# Reading minibinder mutations against ferredoxin–NADP reductase

The target is ferredoxin–NADP reductase from Oenococcus oeni, a flavin-containing electron-transfer enzyme. The site is an exposed β-strand with its neighbouring helices and loops, and the binder is a 110-residue miniprotein. All structures and binding effects here come from computation, not from experiments.

Target sequence: MDNEIFDIAIIGAGPAGLFAQFYAGLRELKTALIEATPRIGGQITALYPEKTILDVAGFLGISGRDLVNELKLQTDLVDSKTFLNSEVTNLKKIASHFEIEINHHASFLAKSVIIASGNGSFSPRKIDVPGSSEAEQSGMLTYLLPGLSEVADKDFAVVGGGNTAVDYAVELIDHDCHVSLIHRRDNFRAMESSVTKLKNSRRTNFLTPMKITGLSPKKEKLEIELQSVPDGAVKRVSVDRLIGGFGFTASSRTINQWEEFPEQFNQGFLTNEAQMTSIAGIFAIGDASIYPGKSDLIATAFGEAPTAINQAVNYFDPDRGGPQHSTSLNKKEVFKHDRIKSRYNS

Starting binder: SPEELIEEVIRRAEENGLKVVIIVVIRKAGRDNQYSYTVDSPEMLRQILEVLWELLQLENPEEVLIVVRAESPELAREILERLREILRELGFRNVRIETRGNEITLRAER

This is the structural model for those sequences.
């Protein structure tokens, strides 16, 4: 409590915020990483942890879950503090510091702030048919992909007609699952290349145009009652799991109610080349930031994070000097890490 | 089982009203990574315990310190006793519980 002044408060623990936390640690800064949900990883963890991401530099394809895990493991090389299930409910300027209010009642001080809250609070759109509650309680009905390491040859059903359902089906067939794709229309509102991939796969069974009318969890399998949309004919299928792919409802955040609320455009905070917002000492990175030529990519956010950290240091401690490279860390301490030690001892 | 232990902690938390802060410090390679969870509902407690299980499996740390602050020291101790059982299943051997006022601390080593 007596040392509650942080150098930087980082708001949001998506990929951008996680990398900013690590880079700030390389600069030996005292930071607080603040996340509204119980989990790090932001939108990746909330919406698509099992999706393969192809456009993160340094990885020849990586799942969202594995990317978040790698970012988390980087922070093992630095000291860190992360506050989870912690919504920033107000931000105000007090003398030369910012006061960050958490959950309407707790607070601490920081010399500068980085907004990395491109994430929202998201709830899945749920199936509401006879038996859906029991199916969900049994774990046979879910709204996110399971862990994909041991799912080969299992029978999945996926229901929905948009990108969420189609992306789930693609990931499952790429992991050698059998997928029944259920939709009330023959046409999908999804990326054409993904739909074509599913149509060309022997592992995909299209159950369209059909709707789910009931769910019955059994001992080993989930029975799904389907009804043909054109003629009402009833069909039953049995699967290991059903995944609802109807997309997610984003919850509103109260960020626009902060006393220090920077200028926005298209729900992003306007920034200059230093990643500084309209409020001196407040920076934005990742999907929270907007500027001319911005691309909303993880790769872009990874470049923005070091810029924002170094410019925050220039803001509150201009005499500290320029950025350091990771090779400036004490190699003896770094080499105690089991993955680094293994790499250099083999 | 870890799932059964989590369910028991949730049941006890519901019976006693929930106002809990859980602080987990993971020590690895001479560095401390602290995670602070504010628990404001039984459902949140269940989610946080699942997240802690996943975190500890990912990190495979040399040492873990868990501090629980609760309105009732009895509740904090019960949460930590259940966590001690979970940590032993994860392979931690030197699991100690210590009380300091309204904070109860669990220290675990491999």
């Amino acid at each position: 409590m007596d040392n509650e002044i942080f150098d930087i408060a980082i708001i949001g623990a998506g990929p951008a915020g996680l990398f900013a936390q690590f880079y700030a640690g390389l600069r030996e800064l005292k930071t607080a990483l603040i996340e509204a949900t119980p989990r790090i990883g932001g939108q990746i963890t909330a919406l698509y942890p099992e999706k393969t991401i192809l456009d993160v530099a340094g990885f020849l394809g990586i799942s969202g879950r594995d990317l978040v895990n790698e970012l988390k493991l980087q922070t093992d090389l630095v000291d860190s503090k992360t506050f989870l299930n912690s919504e920033v409910t107000n931000l105000k300027k007090i003398a030369s510091h910012f006061e960050i209010e958490i959950n309407h009642h707790a607070s601490f001080l920081a010399k500068s702030v980085i907004i990395a809250s491109g994430n929202g609070s998201f709830s899945p759109r749920k199936i509401d048919v006879p038996g859906s509650s029991e199916a969900e309680q049994s774990g046979m009905l879910t709204y996110l992909l399971p862990g994909l390491s041991e799912v080969a040859d299992k029978d999945f059903a996926v229901v929905g007609g948009g990108n969420t359902a189609v992306d789930y089906a693609v990931e499952l067939i790429d992991h050698d699952c059998h997928v029944s794709l259920i939709h009330r229309r023959d046409n999908f509102r999804a990326m054409e290349s993904s739909v074509t991939k599913l149509k060309n796969s022997r592992r995909t069974n299209f159950l369209t145009p059909m709707k789910i009318t009931g769910l019955s969890p059994k001992k080993e399998k989930l029975e799904i009652e389907l009804q043909s949309v054109p003629d009402g004919a009833v069909k039953r299928v049995s699967v290991d799991r059903l995944i609802g792919g109807f997309g997610f409802t984003a919850s509103s955040r109260t960020i626009n109610q902060w006393e220090e609320f920077p200028e926005q455009f298209n729900q992003g905070f306007l920034t200059n080349e230093a990643q500084m917002t309209s409020i001196a000492g407040i920076f934005a990175i990742g999907d929270a930031s907007i500027y001319p030529g911005k691309s909303d990519l993880i790769a872009t956010a990874f470049g923005e994070a070091p810029t924002a950290i170094n410019q925050a240091v220039n803001y509150f401690d201009p005499d500290r000097g320029g950025p350091q490279h990771s090779t400036s860390l004490n190699k003896k301490e770094v080499f105690k890490h089991d993955r680094i030690k293994s790499r250099y001892n083999s | 089982s870890p799932e059964e232990l989590i369910e028991e902690v949730i049941r006890r938390a519901e019976e006693n009203g929930l106002k809990v802060v859980i602080i987990v410090v993971i020590r690895k390679a001479g560095r401390d990574n602290q995670y602070s969870y504010t628990v404001d509902s039984p459902e949140m407690l269940r989610q946080i315990l699942e997240v802690l299980w996943e975190l500890l499996q990912l990190e495979n740390p040399e040492e873990v310190l868990i501090v629980v602050r609760a309105e009732s020291p009895e509740l904090a101790r019960e949460i930590l006793e259940r966590l001690r059982e979970i940590l032993r299943e994860l392979g931690f051997r030197n699991v100690r519980i210590e009380t300091r006022g309204n904070e109860i601390t669990l220290r675990a080593e491999r």

## 1. Q34->N

Q: What does Q34->N, a shortening in the binder's second strand, do?

A: Predicted binding is greatly reduced. Q34 pairs its backbone with target S80 and T82 and rests against K81, whereas the mutant cannot be placed reliably. Asparagine's lower preference for strands may undermine that pairing.

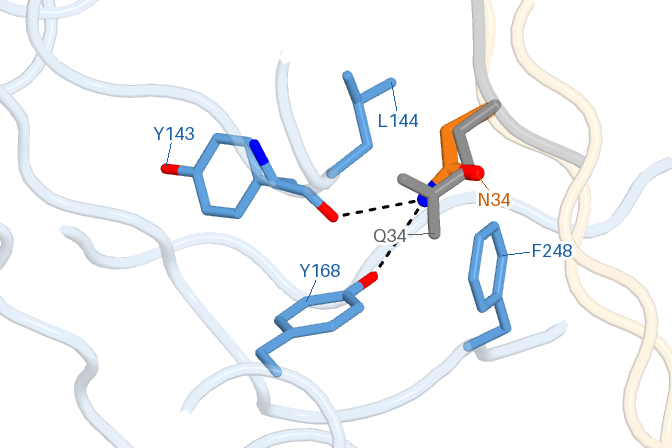
Q34->N with the old binder laid onto the new pose: old side chain gray, new orange, and target Y143, L144, Y168 and F248 blue. In every panel, a dashed line is a polar contact in that particular model; only those that persist from model to model count as bonds in the text.

## 2. S36->R

Q: How does S36->R fare, further along that strand?

A: It is predicted to weaken binding sharply. S36 makes backbone hydrogen bonds with target T82 and L84 and touches F83. The mutant has no dependable pose, perhaps because a long, charged arginine fits poorly beside that ring.

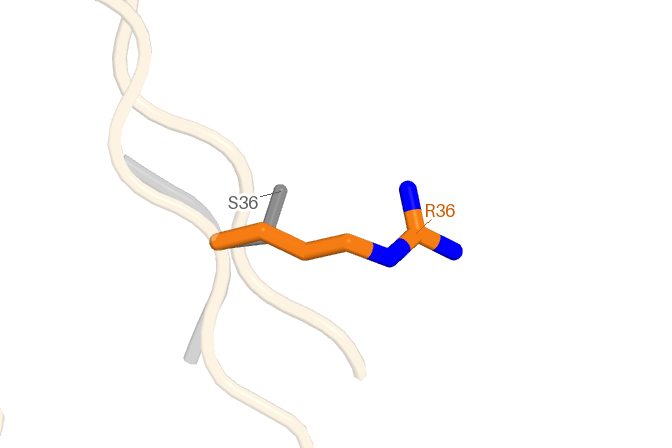
S36->R with the old binder laid onto the new pose and no target residue near enough to draw.

## 3. R12->G + G17->F

Q: What about R12->G + G17->F, in the binder's first helix and a loop?

A: The pair comes out far behind in the prediction, its placement uncertain. Neither original residue steadily touches the target, so contacts do not explain this. Putting glycine into a helix, or removing it from a loop, might disturb the fold.

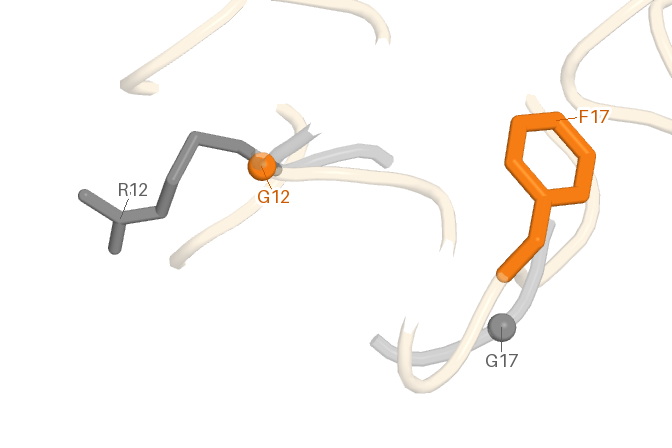
R12->G + G17->F with the old binder overlaid on the new pose and no target residue within drawing range.

## 4. G17->F + I48->Y

Q: And G17->F + I48->Y, which involves the second helix?

A: Predicted binding falls steeply, with no convincing pose. Binder I48 only grazes target P38, and G17 has no steady contact. G17->F is shared with the previous mutant and is therefore a suspect, but it is never tested alone.

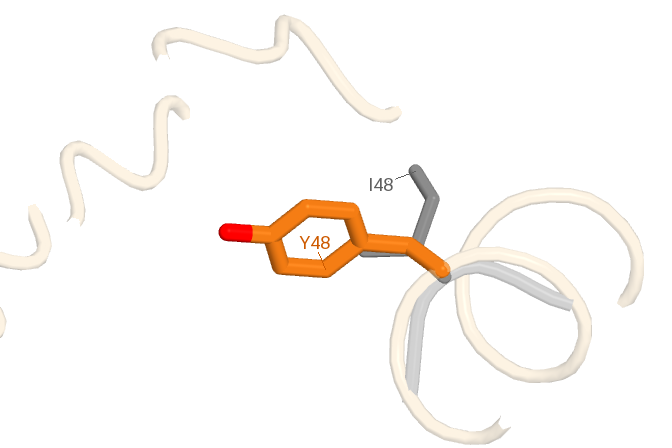
I48->Y with the old binder overlaid on the new pose and no target residue close enough to show.

## 5. E59->Q

Q: What follows when E59->Q removes a charge from the second helix?

A: The mutation is predicted to be very harmful. Binder E59 sits near target D76, another acid, so neutralising it might seem a relief, yet the pose becomes unreliable. That contact offers no explanation. The starting design remains the running best.

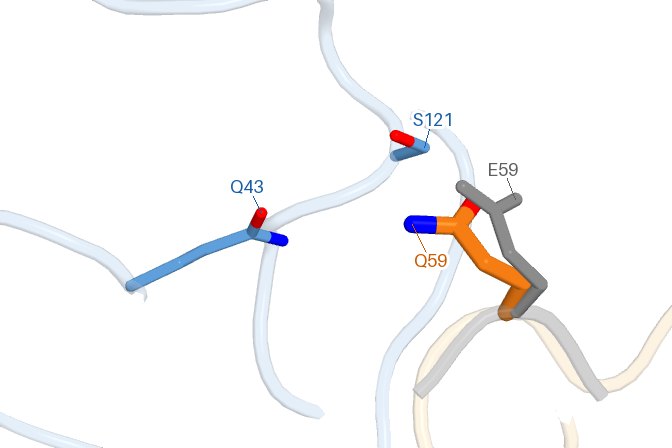
E59->Q with target Q43 and S121, the old binder laid onto the new pose.

## 6. S36->V

Q: How does the second strand take S36->V?

A: Predicted binding is improved, making this the running best. V36 keeps the backbone bonds to target T82 and L84 and the contact with F83. Valine is compact, nonpolar and strand-favouring, which probably suits this spot better than serine or arginine. Elsewhere, binder Q47 gains contact with target P38, while binder R31 loses target D76.

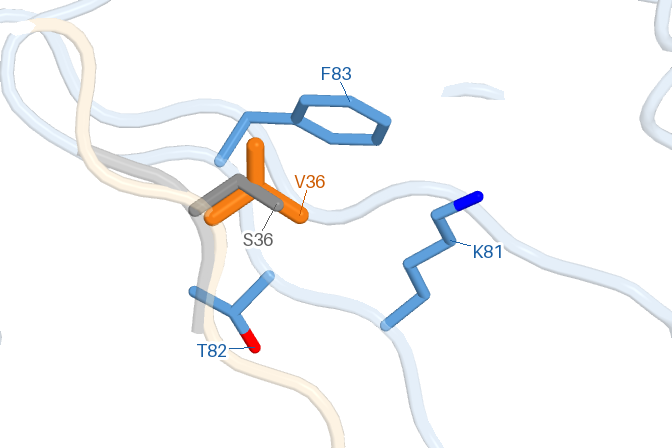
S36->V beside target K81, T82 and F83.

## 7. V51->M

Q: What does V51->M do in the second helix?

A: It is predicted to weaken binding greatly. V51 lies against target R39, and with methionine the complex becomes uncertain. The longer side chain may lack room.

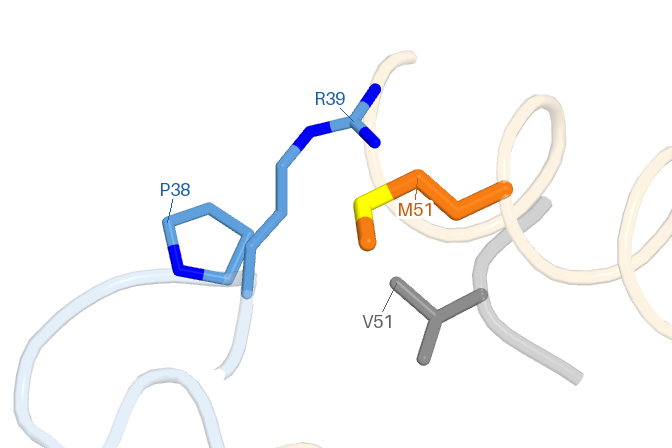
V51->M beside target P38 and R39.

## 8. A29->V + Q34->D + V36->W

Q: How does A29->V + Q34->D + V36->W, spanning a loop and the second strand, compare?

A: It comes out far behind in the prediction, without a trustworthy pose. Binder A29 only brushes the target, but Q34 and V36 pair with its strand. Aspartate favours strands poorly and tryptophan may crowd target F83, though neither effect is isolated.

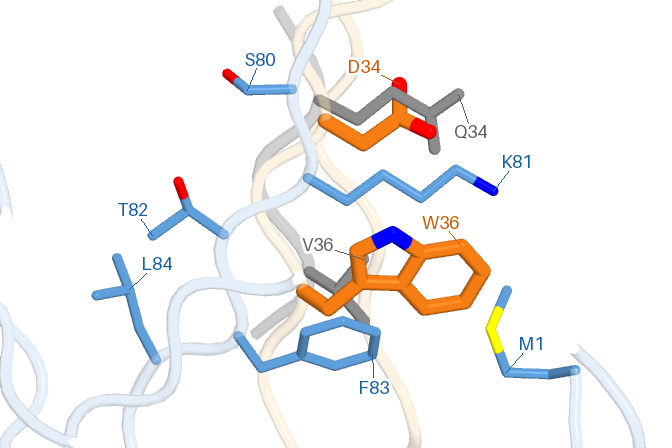
Q34->D + V36->W with target M1 and S80 through L84.

## 9. Y35->S + Y37->D + M44->Q

Q: What comes of Y35->S + Y37->D + M44->Q, in the second strand and second helix?

A: Predicted binding is severely reduced. Both binder tyrosines cover target L84, Y35 also hydrogen-bonds to target K72, and binder M44 meets target P38 and N85. The mutant cannot be placed confidently, plausibly because so much nonpolar surface disappears.

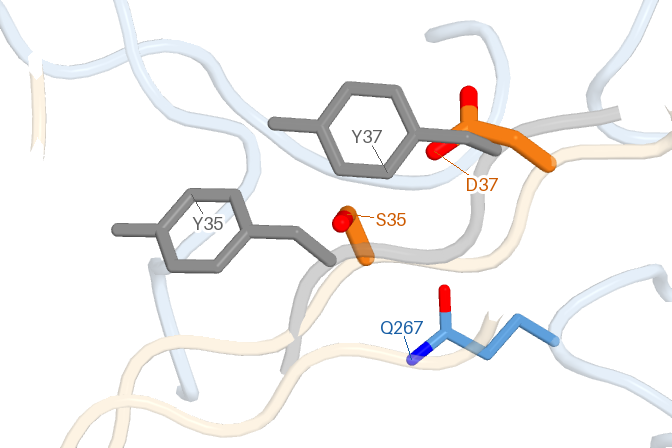
Y35->S + Y37->D with target Q267, the old binder laid onto the new pose.

## 10. R31->K + T38->L + M44->E

Q: What comes of R31->K + T38->L + M44->E, in the same two segments?

A: The trio is predicted to be helpful and becomes the running best. K31 stays against target L77 and V78 and touches D79, but lacks arginine's salt bridge and hydrogen bond. L38 keeps the backbone bonds to target L84 and N85. E44 trades methionine's packing for a hydrogen bond to target N85, whose amide may suit a polar partner. No single mutation can take the credit.

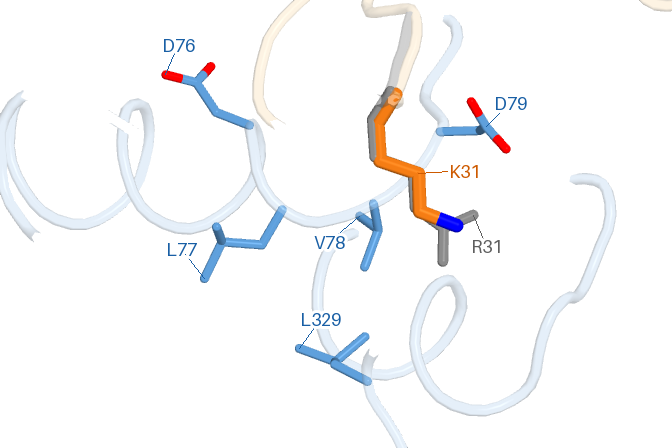
R31->K with target D76, L77, V78, D79 and L329.

## 11. V9->L + Y37->M

Q: Where does V9->L + Y37->M, in the first helix and second strand, land?

A: Predicted binding is essentially unchanged, so the running best stands. L9 retains valine's contact with target F83 and adds M1 and A106. M37 meets target L84 as tyrosine does, although binder Y35 loses that contact. Gains and losses may cancel.

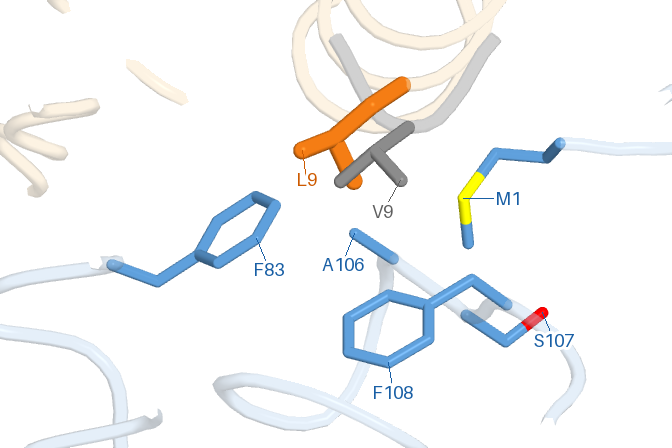
V9->L with target M1, F83, A106, S107 and F108.

## 12. E4->H + I48->Q

Q: What is the effect of E4->H + I48->Q, in the first and second helices?

A: Predicted binding is reduced. Histidine removes a like-charge pairing with the target's own E4 but makes only glancing contacts. Binder I48 by now sits against target P38 and N85, which glutamine merely skims, and binder L38 loses its backbone bond to target L84. Looser packing may outweigh the charge relief.

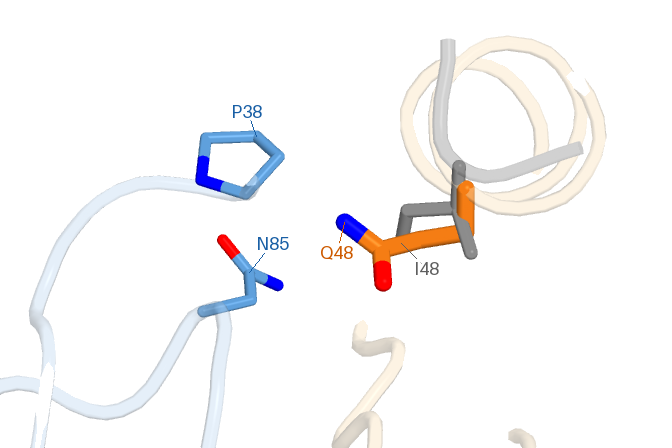
I48->Q beside target P38 and N85.

## 13. V9->F + A29->N

Q: How does V9->F + A29->N fare, in the first helix and a loop?

A: It is predicted to strengthen binding and becomes the running best. Where valine meets only target F83, F9 also reaches I102, A106, S107 and F108, a largely nonpolar patch suited to an aromatic ring. N29 replaces alanine's faint contacts with hydrogen bonds to the backbone of target D76 and H337. Either mutation, or both, may be responsible.

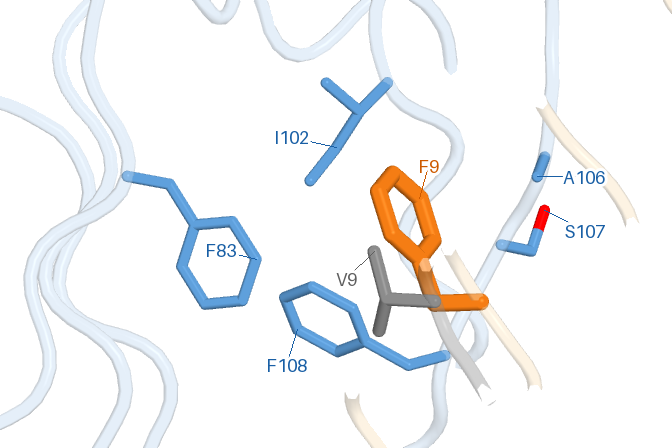
V9->F with target F83, I102, A106, S107 and F108.

## 14. R12->Y + V36->L + Y37->W

Q: What about R12->Y + V36->L + Y37->W, in the first helix and second strand?

A: This mutant comes out far behind in the prediction. Y12 loses arginine's light touch on target H105 and A106, L36 keeps valine's contacts, and W37 adds target P38 while retaining L84. These changes hardly explain the drop. However, binder P2, E3 and L5 lose contacts with target K30, K81 and E4, suggesting that added bulk shifts the first helix.

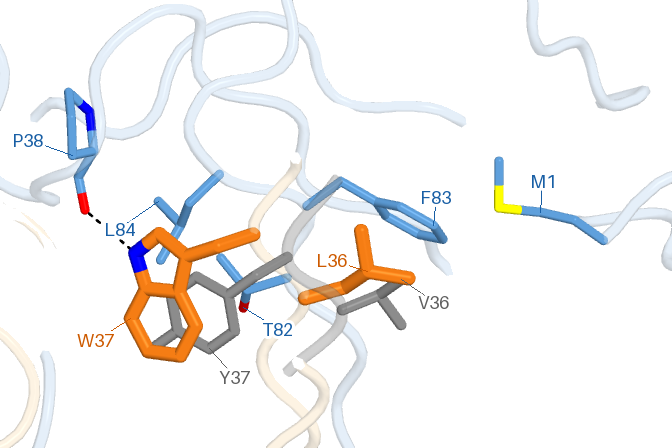
V36->L + Y37->W with target M1, P38, T82, F83 and L84.

## What the target wants

The overall best carries V9->F + A29->N + R31->K + S36->V + T38->L + M44->E. It comes out far ahead of the start in the prediction, with a confidently modelled interface.

Final binder: SPEELIEEFIRRAEENGLKVVIIVVIRKNGKDNQYVYLVDSPEELRQILEVLWELLQLENPEEVLIVVRAESPELAREILERLREILRELGFRNVRIETRGNEITLRAER

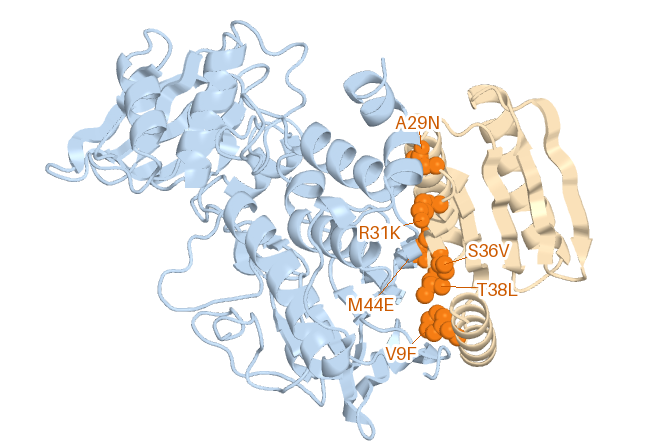
The final complex, target pale blue and binder pale orange, with side chains that differ from the start as orange spheres.

The predictions favor a binder strand, residues 32 to 38, paired with target S80 through L84. Glutamine suits binder position 34, compact valine suits 36, and tyrosines at 35 and 37 cover target L84, with methionine apparently tolerated at 37.

Around that strand, they favor an aromatic ring at binder position 9 and hydrogen-bonding side chains at 29 and 44, although this evidence comes from combined mutations. In the binder's second helix they favor keeping nonpolar I48 and V51 against target P38, and keeping E59, which forms a salt bridge with target K72 in the final model.

The predictions disfavor asparagine at binder position 34, arginine at 36, methionine at 51 and glutamine at 59. Less directly, they warn against other large residues at 36, replacing G17 or I48, and exchanging both strand tyrosines for small polar residues.